Interviewer: An aspartate sits among aromatic residues on the strands of this target, a fibulin C-terminal Ig-like domain-containing protein from Osteoglossocephalai.

The target sequence is: MSRRRCERISCPNFMDCQNSPLRITYYQLSFQTNILIPAQIFRIGPSPAYSGDNIIISITRGNEENYFSTRKLNAFTGAVYLQRQVREPRDFLIDVEMKLLRQGTFTTFLARIYVFITTHSL

The starting nanobody is: QVQLVESGGGLVQAGDSLRLSCAASGRTSGIVAMGWFRQAPGKERERVASIFLPGDRTDYADSVKGRFTISRDNAKRTLYLQMNTLKPEDTAVYYCAAKILFRPLYWGQGTQVTVSS

The two are predicted to dock like this:
Amino acid sequence: MSRRRCERISCPNFMDCQNSPLRITYYQLSFQTNILIPAQIFRIGPSPAYSGDNIIISITRGNEENYFSTRKLNAFTGAVYLQRQVREPRDFLIDVEMKLLRQGTFTTFLARIYVFITTHSL
Amino acid sequence: QVQLVESGGGLVQAGDSLRLSCAASGRTSGIVAMGWFRQAPGKERERVASIFLPGDRTDYADSVKGRFTISRDNAKRTLYLQMNTLKPEDTAVYYCAAKILFRPLYWGQGTQVTVSS
Repeated sequence: MSRRRCERISCPNFMDCQNSPLRITYYQLSFQTNILIPAQIFRIGPSPAYSGDNIIISITRGNEENYFSTRKLNAFTGAVYLQRQVREPRDFLIDVEMKLLRQGTFTTFLARIYVFITTHSL
Repeated sequence: QVQLVESGGGLVQAGDSLRLSCAASGRTSGIVAMGWFRQAPGKERERVASIFLPGDRTDYADSVKGRFTISRDNAKRTLYLQMNTLKPEDTAVYYCAAKILFRPLYWGQGTQVTVSS
């Protein structure tokens, strides 16, 4: 799965656009119920990446049952893993936040991800 | 509930083209993704192509990439699969599927495509 830039896919109404504090990008990911655990399902990082960049990646919403985890692969790339077996078809909505430190300034990016676990992946 | 009805299957010769349609009815405004699957006798059902809404991002199985095109007409609530350069290996029952958030996949009844050599 290629690295994806975080950017807003859509702006559902004016107030959301004006009051959104983050650069939000929406993703839809599809996997089968029999996927081998742990599975890398998502990667995030700056594009382009510059020398001195550093990222902090976390799941800030939707992981109350600990189905997902994060791992920093290097200063420029984080990954999200599905770490628990999903035995019955189920959808998740998770927020993955990346804080990018660049030249002394943090910029926050949000990936809002629908994860579809189905008997036949799309 | 969503109902899906496939059409456009038939018997064709290798190298021919065929276009499948999938008419969606019911609560279709909640559909976030659709796809085509196929199942040949004695094989597991496999994904052929998918389309994710909005934005119509598409994805294809390697075996059909470059030959098949998934598309939709939102006004007609219809999903299409344009199948070009058909091969005997494409012989299968083709199923339309739709995804609504927090619901299992909805399936159509299927349409037979047979490609003779």

What meets that aspartate?

Designer: Numbering each chain sequentially, the binder's Lys99 forms a salt bridge with it, target Asp91. Hydrophobic binder residues cover the target's Tyr114, Phe116 and Leu122. Every structure and binding outcome here comes from computation, with nothing measured.

Interviewer: Take tyrosine in place of Phe52, valine in place of Ile100 and tyrosine in place of Arg103.

Designer: Phe52, in CDR2, rests on target Gln28 and Leu122; the others, in CDR3, graze Asp91. Predicted affinity is lower than for the parent, the best design so far. No reliable pose emerges, and the replacements cannot be judged separately.

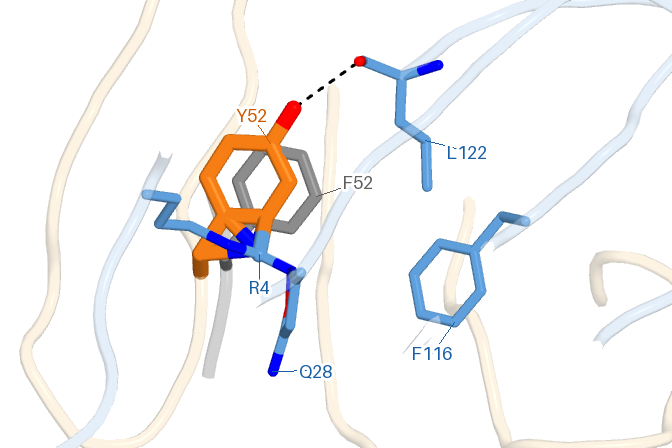
Tyrosine in place of Phe52 near target Gln28, Phe116 and Leu122, with old side chain gray, new orange and target blue. These views use one predicted model apiece and draw its polar contacts as dashes; only those that persist from model to model count as bonds in the text.

Interviewer: And isoleucine in place of Val32, phenylalanine in place of Leu53 and methionine in place of Leu105?

Designer: Val32, in CDR1, touches target Phe116, Leu53's backbone hydrogen-bonds to Gln28, and Leu105 contacts Thr118 and Leu122. The combination is predicted to be tolerated. Ile32 adds Tyr114, Phe53 loses steady contact and Met105 keeps Leu122, so gains may offset losses.

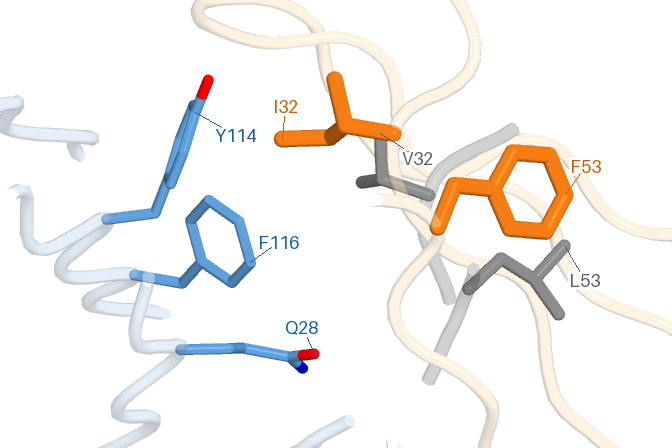
Isoleucine and phenylalanine in place of Val32 and Leu53, with target Gln28, Tyr114 and Phe116.

Interviewer: What about just leucine in place of Val32?

Designer: Again the parent's valine touches target Phe116. Predicted affinity is about unchanged. Leucine lies against Tyr114 instead, apparently trading one aromatic neighbor for another.

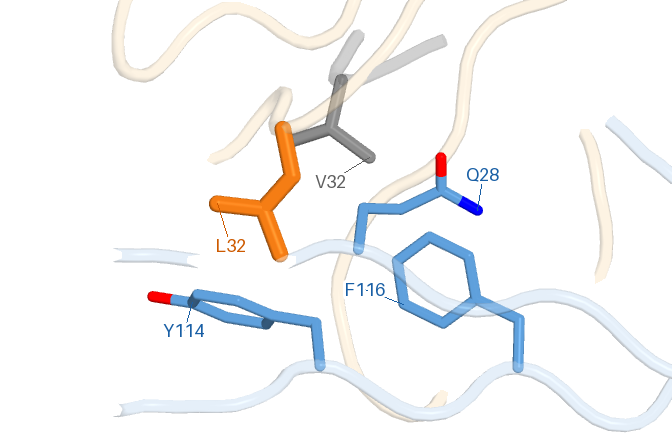
Leucine in place of Val32, with target Tyr114 and Phe116.

Interviewer: Isoleucine in place of Phe52, arginine in place of Leu53 and isoleucine in place of Leu105?

Designer: The originals meet target Gln28, Thr118 and Leu122. This mutant is a poorer predicted binder. Its placement is uncertain; the lost ring, added charge or altered branching could each contribute.

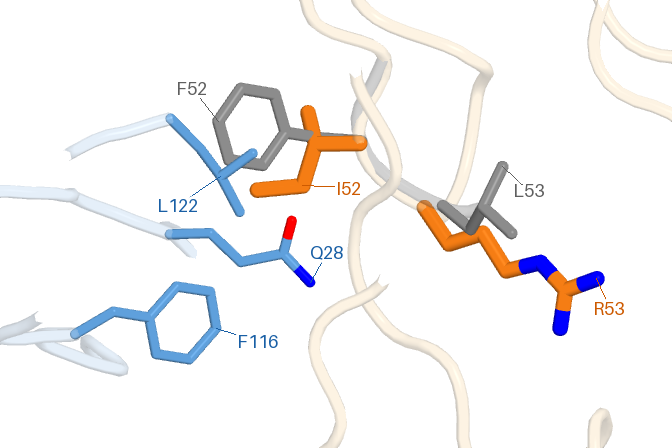
Isoleucine and arginine in place of Phe52 and Leu53, overlaid on the parent's pose near target Gln28 and Leu122.

Interviewer: Asparagine in place of Leu105?

Designer: That CDR3 leucine lies against target Thr118 and Leu122. The replacement is predicted to destabilize the complex. No dependable pose remains, plausibly because a polar amide suits this greasy contact poorly.

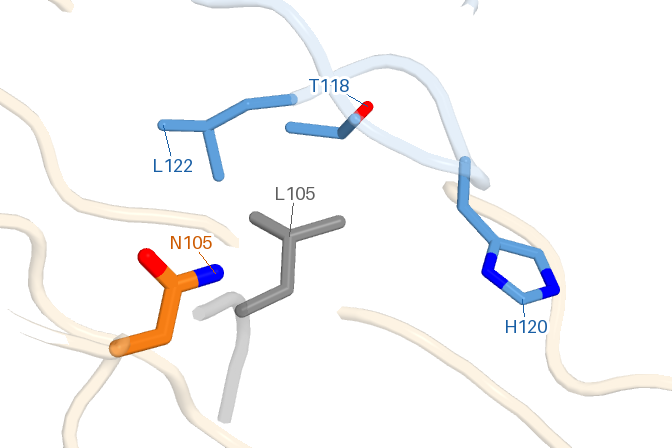
Asparagine in place of Leu105, with target Thr118 and Leu122.

Interviewer: And valine in place of Leu105?

Designer: The same contacts are at stake, and predicted affinity is lower. The binder finds no clear position. Valine is hydrophobic but short, so with methionine tolerated earlier, reach probably matters too.

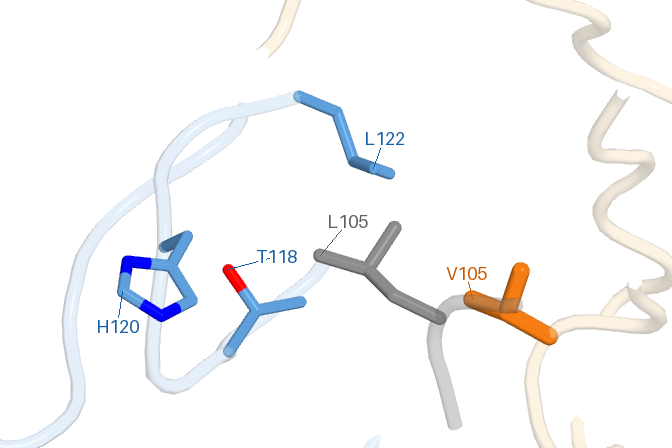
Valine in place of Leu105, with target Thr118 and Leu122.

Interviewer: Consider tyrosine in place of Val32, phenylalanine in place of Met34 and arginine in place of Phe102.

Designer: Val32 meets target Phe116 and Met34 brushes Leu122, while Phe102 leans on Asp91 and hydrogen-bonds to it through the backbone. Together they are predicted to be damaging. The pose is unresolved, so crowding by the new rings is only a guess.

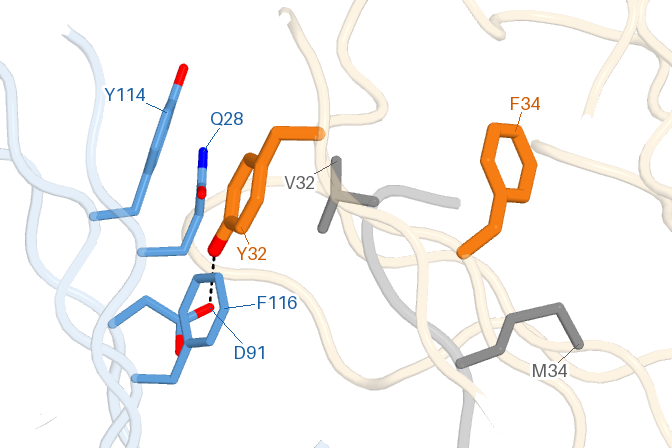
Tyrosine and phenylalanine in place of Val32 and Met34, with target Gln28, Tyr114 and Phe116.

Interviewer: Histidine in place of Lys99?

Designer: Besides pairing with target Asp91, the lysine lies along Phe116 and Leu122. The mutant is inferior by the score. It lacks a convincing pose; histidine, shorter and mostly neutral, probably cannot keep the salt bridge.

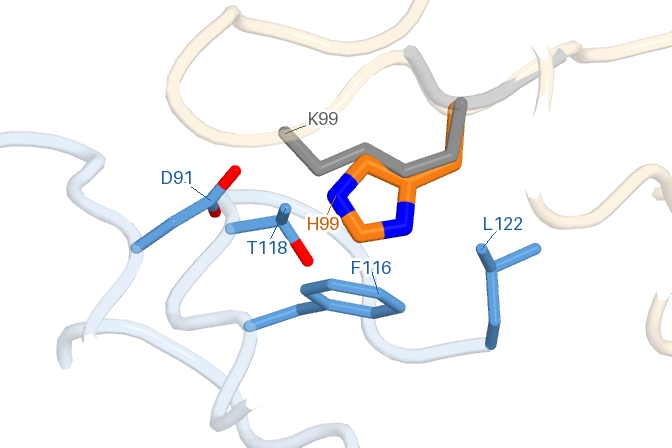
Histidine in place of Lys99, overlaid on the parent's pose near target Asp91, Phe116 and Leu122.

Interviewer: Leucine in place of both Met34 and Phe52, with tyrosine in place of Leu53?

Designer: Between them, the originals touch target Gln28 and Leu122. The result is a poorer predicted binder. With no trustworthy pose, the contacts cannot explain why.

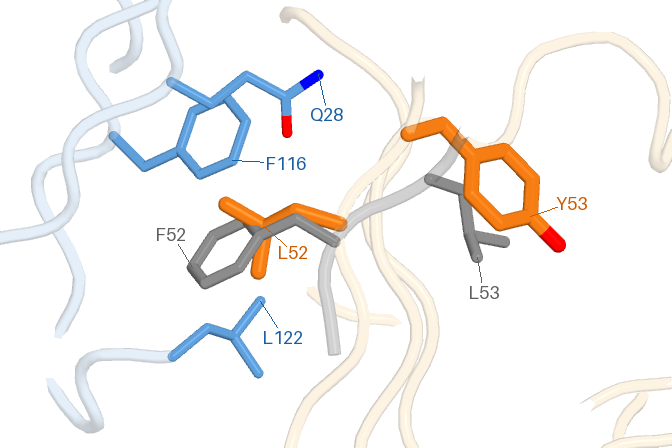
Leucine and tyrosine in place of Phe52 and Leu53, with target Gln28 and Leu122.

Interviewer: Serine in place of Arg57?

Designer: This CDR2 arginine only skims target Gln28. The replacement is predicted to be advantageous, and this mutant becomes the parent. Serine makes no lasting contact, but binder Phe52 now lies against target Tyr26, Tyr27, Gln28 and Tyr114. Shedding a long cationic side chain near an arginine-rich stretch of the target may let the binder settle differently.

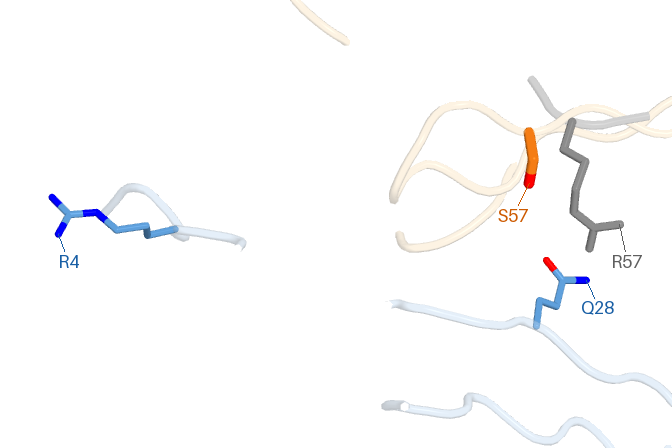
Serine in place of Arg57, with target Arg4 and Gln28.

Interviewer: On that parent, tyrosine in place of Phe52, leucine in place of Phe102 and histidine in place of Arg103?

Designer: Phe52 occupies that tyrosine patch, Phe102 holds target Asp91, and Arg103 grazes it. Predicted affinity is far lower. No stable placement appears, perhaps because separate parts of the interface are disturbed at once.

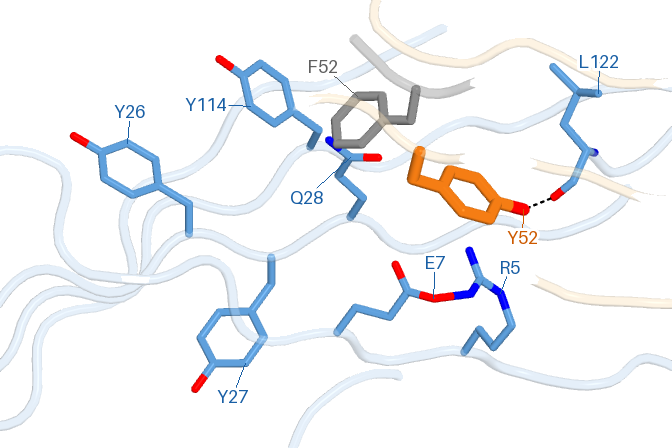
Tyrosine in place of Phe52, with target Tyr26, Tyr27, Gln28 and Tyr114.

Interviewer: Alanine in place of Thr58?

Designer: This CDR2 threonine has no regular target partner. The replacement is predicted to be tolerated, without gain, so the parent stays. Alanine has no partner either, which likely explains the indifference.

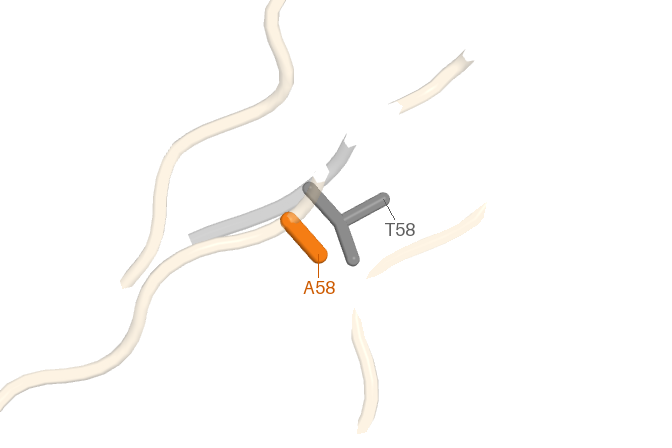
Alanine in place of Thr58, with no target residue close enough to draw.

Interviewer: Lysine in place of Phe102?

Designer: Phe102 both presses on and hydrogen-bonds to target Asp91. Lysine is predicted to destabilize the complex severely. The pose becomes unreliable despite a charge complementary to aspartate. The ring may supply packing, or shape the loop for its backbone bond.

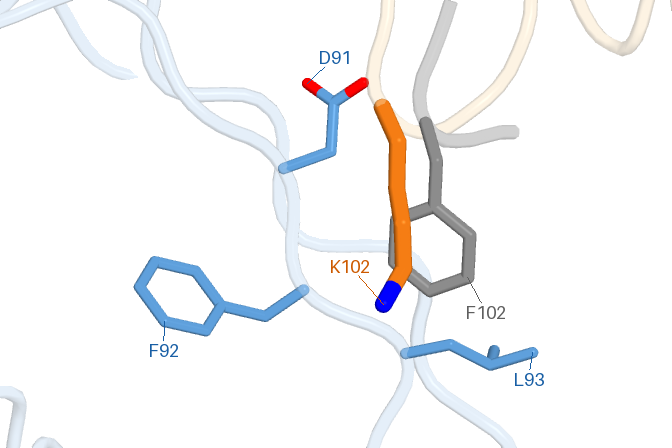
Lysine in place of Phe102, with target Asp91, Phe92 and Leu93.

Interviewer: Tyrosine in place of Phe52, phenylalanine in place of Leu101 and glycine in place of Phe102?

Designer: Phe52 sits on the tyrosine patch, Leu101 now touches target Asp91, Leu93 and Tyr114, and Phe102 holds Asp91. This is a far poorer predicted binder. Its position is undefined; glycine might loosen CDR3, but no replacement is isolated here.

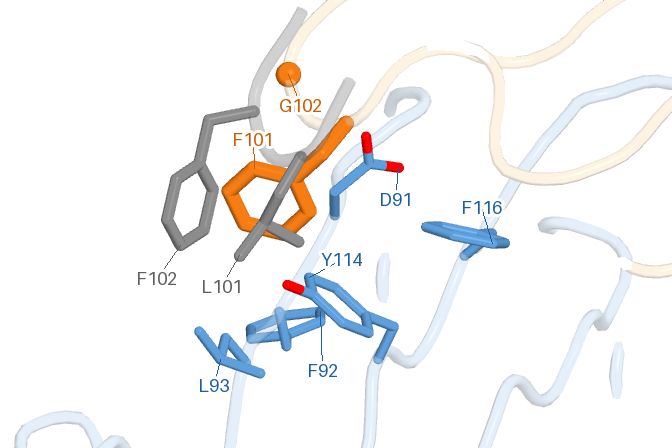
Phenylalanine and glycine in place of Leu101 and Phe102, with target Asp91, Leu93 and Tyr114.

Interviewer: What about tyrosine in place of Phe52 alone?

Designer: The ring nestles against target Tyr26, Tyr27, Gln28 and Tyr114. Adding a hydroxyl is predicted to be highly damaging. No credible pose survives, suggesting too little room or no polar partner. This could suffice to explain the earlier mutants carrying Tyr52.

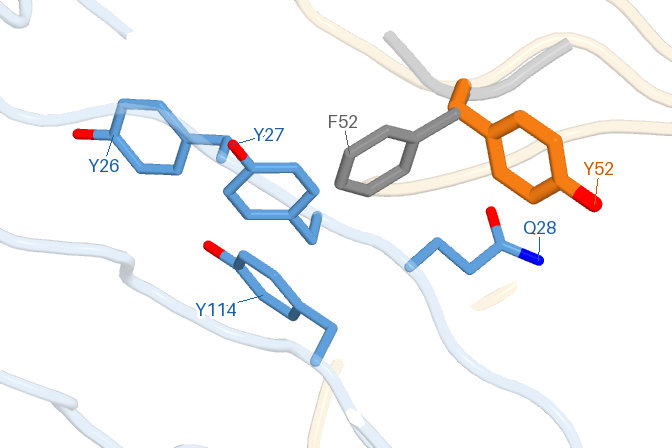
Tyrosine in place of Phe52, overlaid on the parent's pose near target Tyr26, Tyr27, Gln28 and Tyr114.

Interviewer: Valine in place of Ala33?

Designer: This CDR1 alanine scarcely reaches target Gln28. Valine is predicted to stabilize the complex and is carried forward. It contacts Gln28 and Phe116, probably filling space that alanine leaves empty.

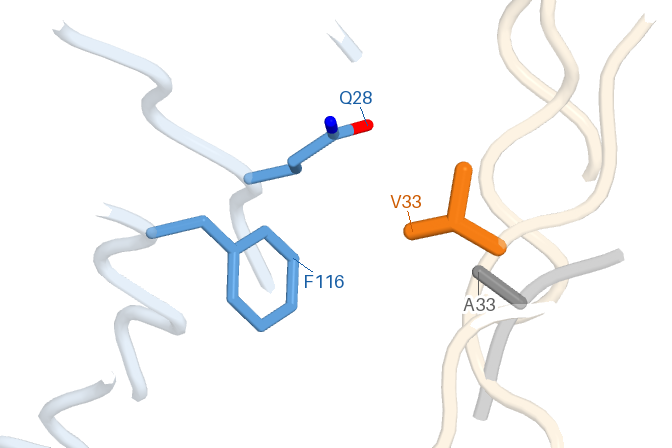
Valine in place of Ala33, with target Gln28 and Phe116.

Interviewer: Serine in place of Gly30, threonine in place of Val33 and alanine in place of Gly55?

Designer: Neither glycine touches the target consistently, while Val33 meets Gln28 and Phe116. The mutant is superior by the score and becomes the parent. Thr33 gives up Phe116 but hydrogen-bonds to Gln28, Ala55 brushes Tyr26, and Ser30 stays clear. The new bond or stiffer loops may help, though the credit cannot be divided.

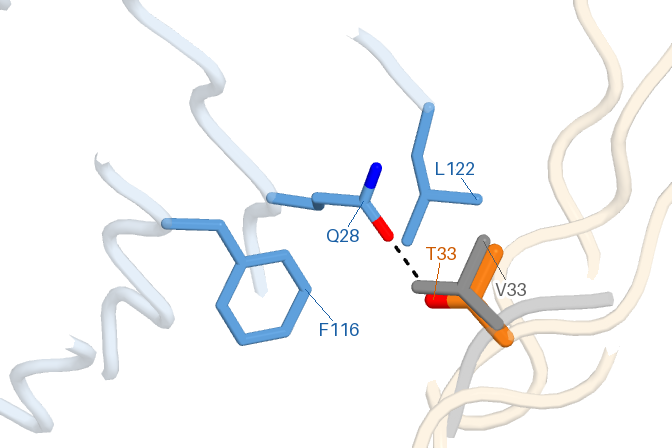
Threonine in place of Val33, with target Gln28 and Phe116.

Interviewer: Which design is best overall?

Designer: That one, carrying Ser30, Thr33, Ala55 and Ser57. It is a far better predicted binder than the start, with a confidently modelled interface.

Its sequence is: QVQLVESGGGLVQAGDSLRLSCAASGRTSSIVTMGWFRQAPGKERERVASIFLPADSTDYADSVKGRFTISRDNAKRTLYLQMNTLKPEDTAVYYCAAKILFRPLYWGQGTQVTVSS

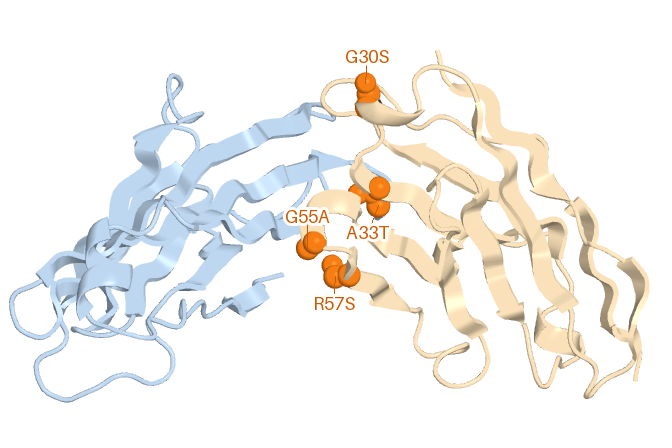
The final complex, target pale blue and binder pale orange, with side chains differing from the start as orange spheres.

Interviewer: So what does this target want?

Designer: The predictions favor binder Lys99 and Phe102 at target Asp91, Phe52 on the Tyr26 to Gln28 strand, and a long hydrophobic residue at binder position 105 against target Leu122. Aliphatic residues at binder positions 32 and 101 cover target Tyr114, and binder Asp59 pairs with target Arg3, although that salt bridge is untested. Binder position 33 suits a small branched side chain facing target Gln28, and position 57 suits serine over arginine. In the binder, the predictions argue against tyrosine at 52, histidine at 99, lysine at 102, and asparagine or valine at 105.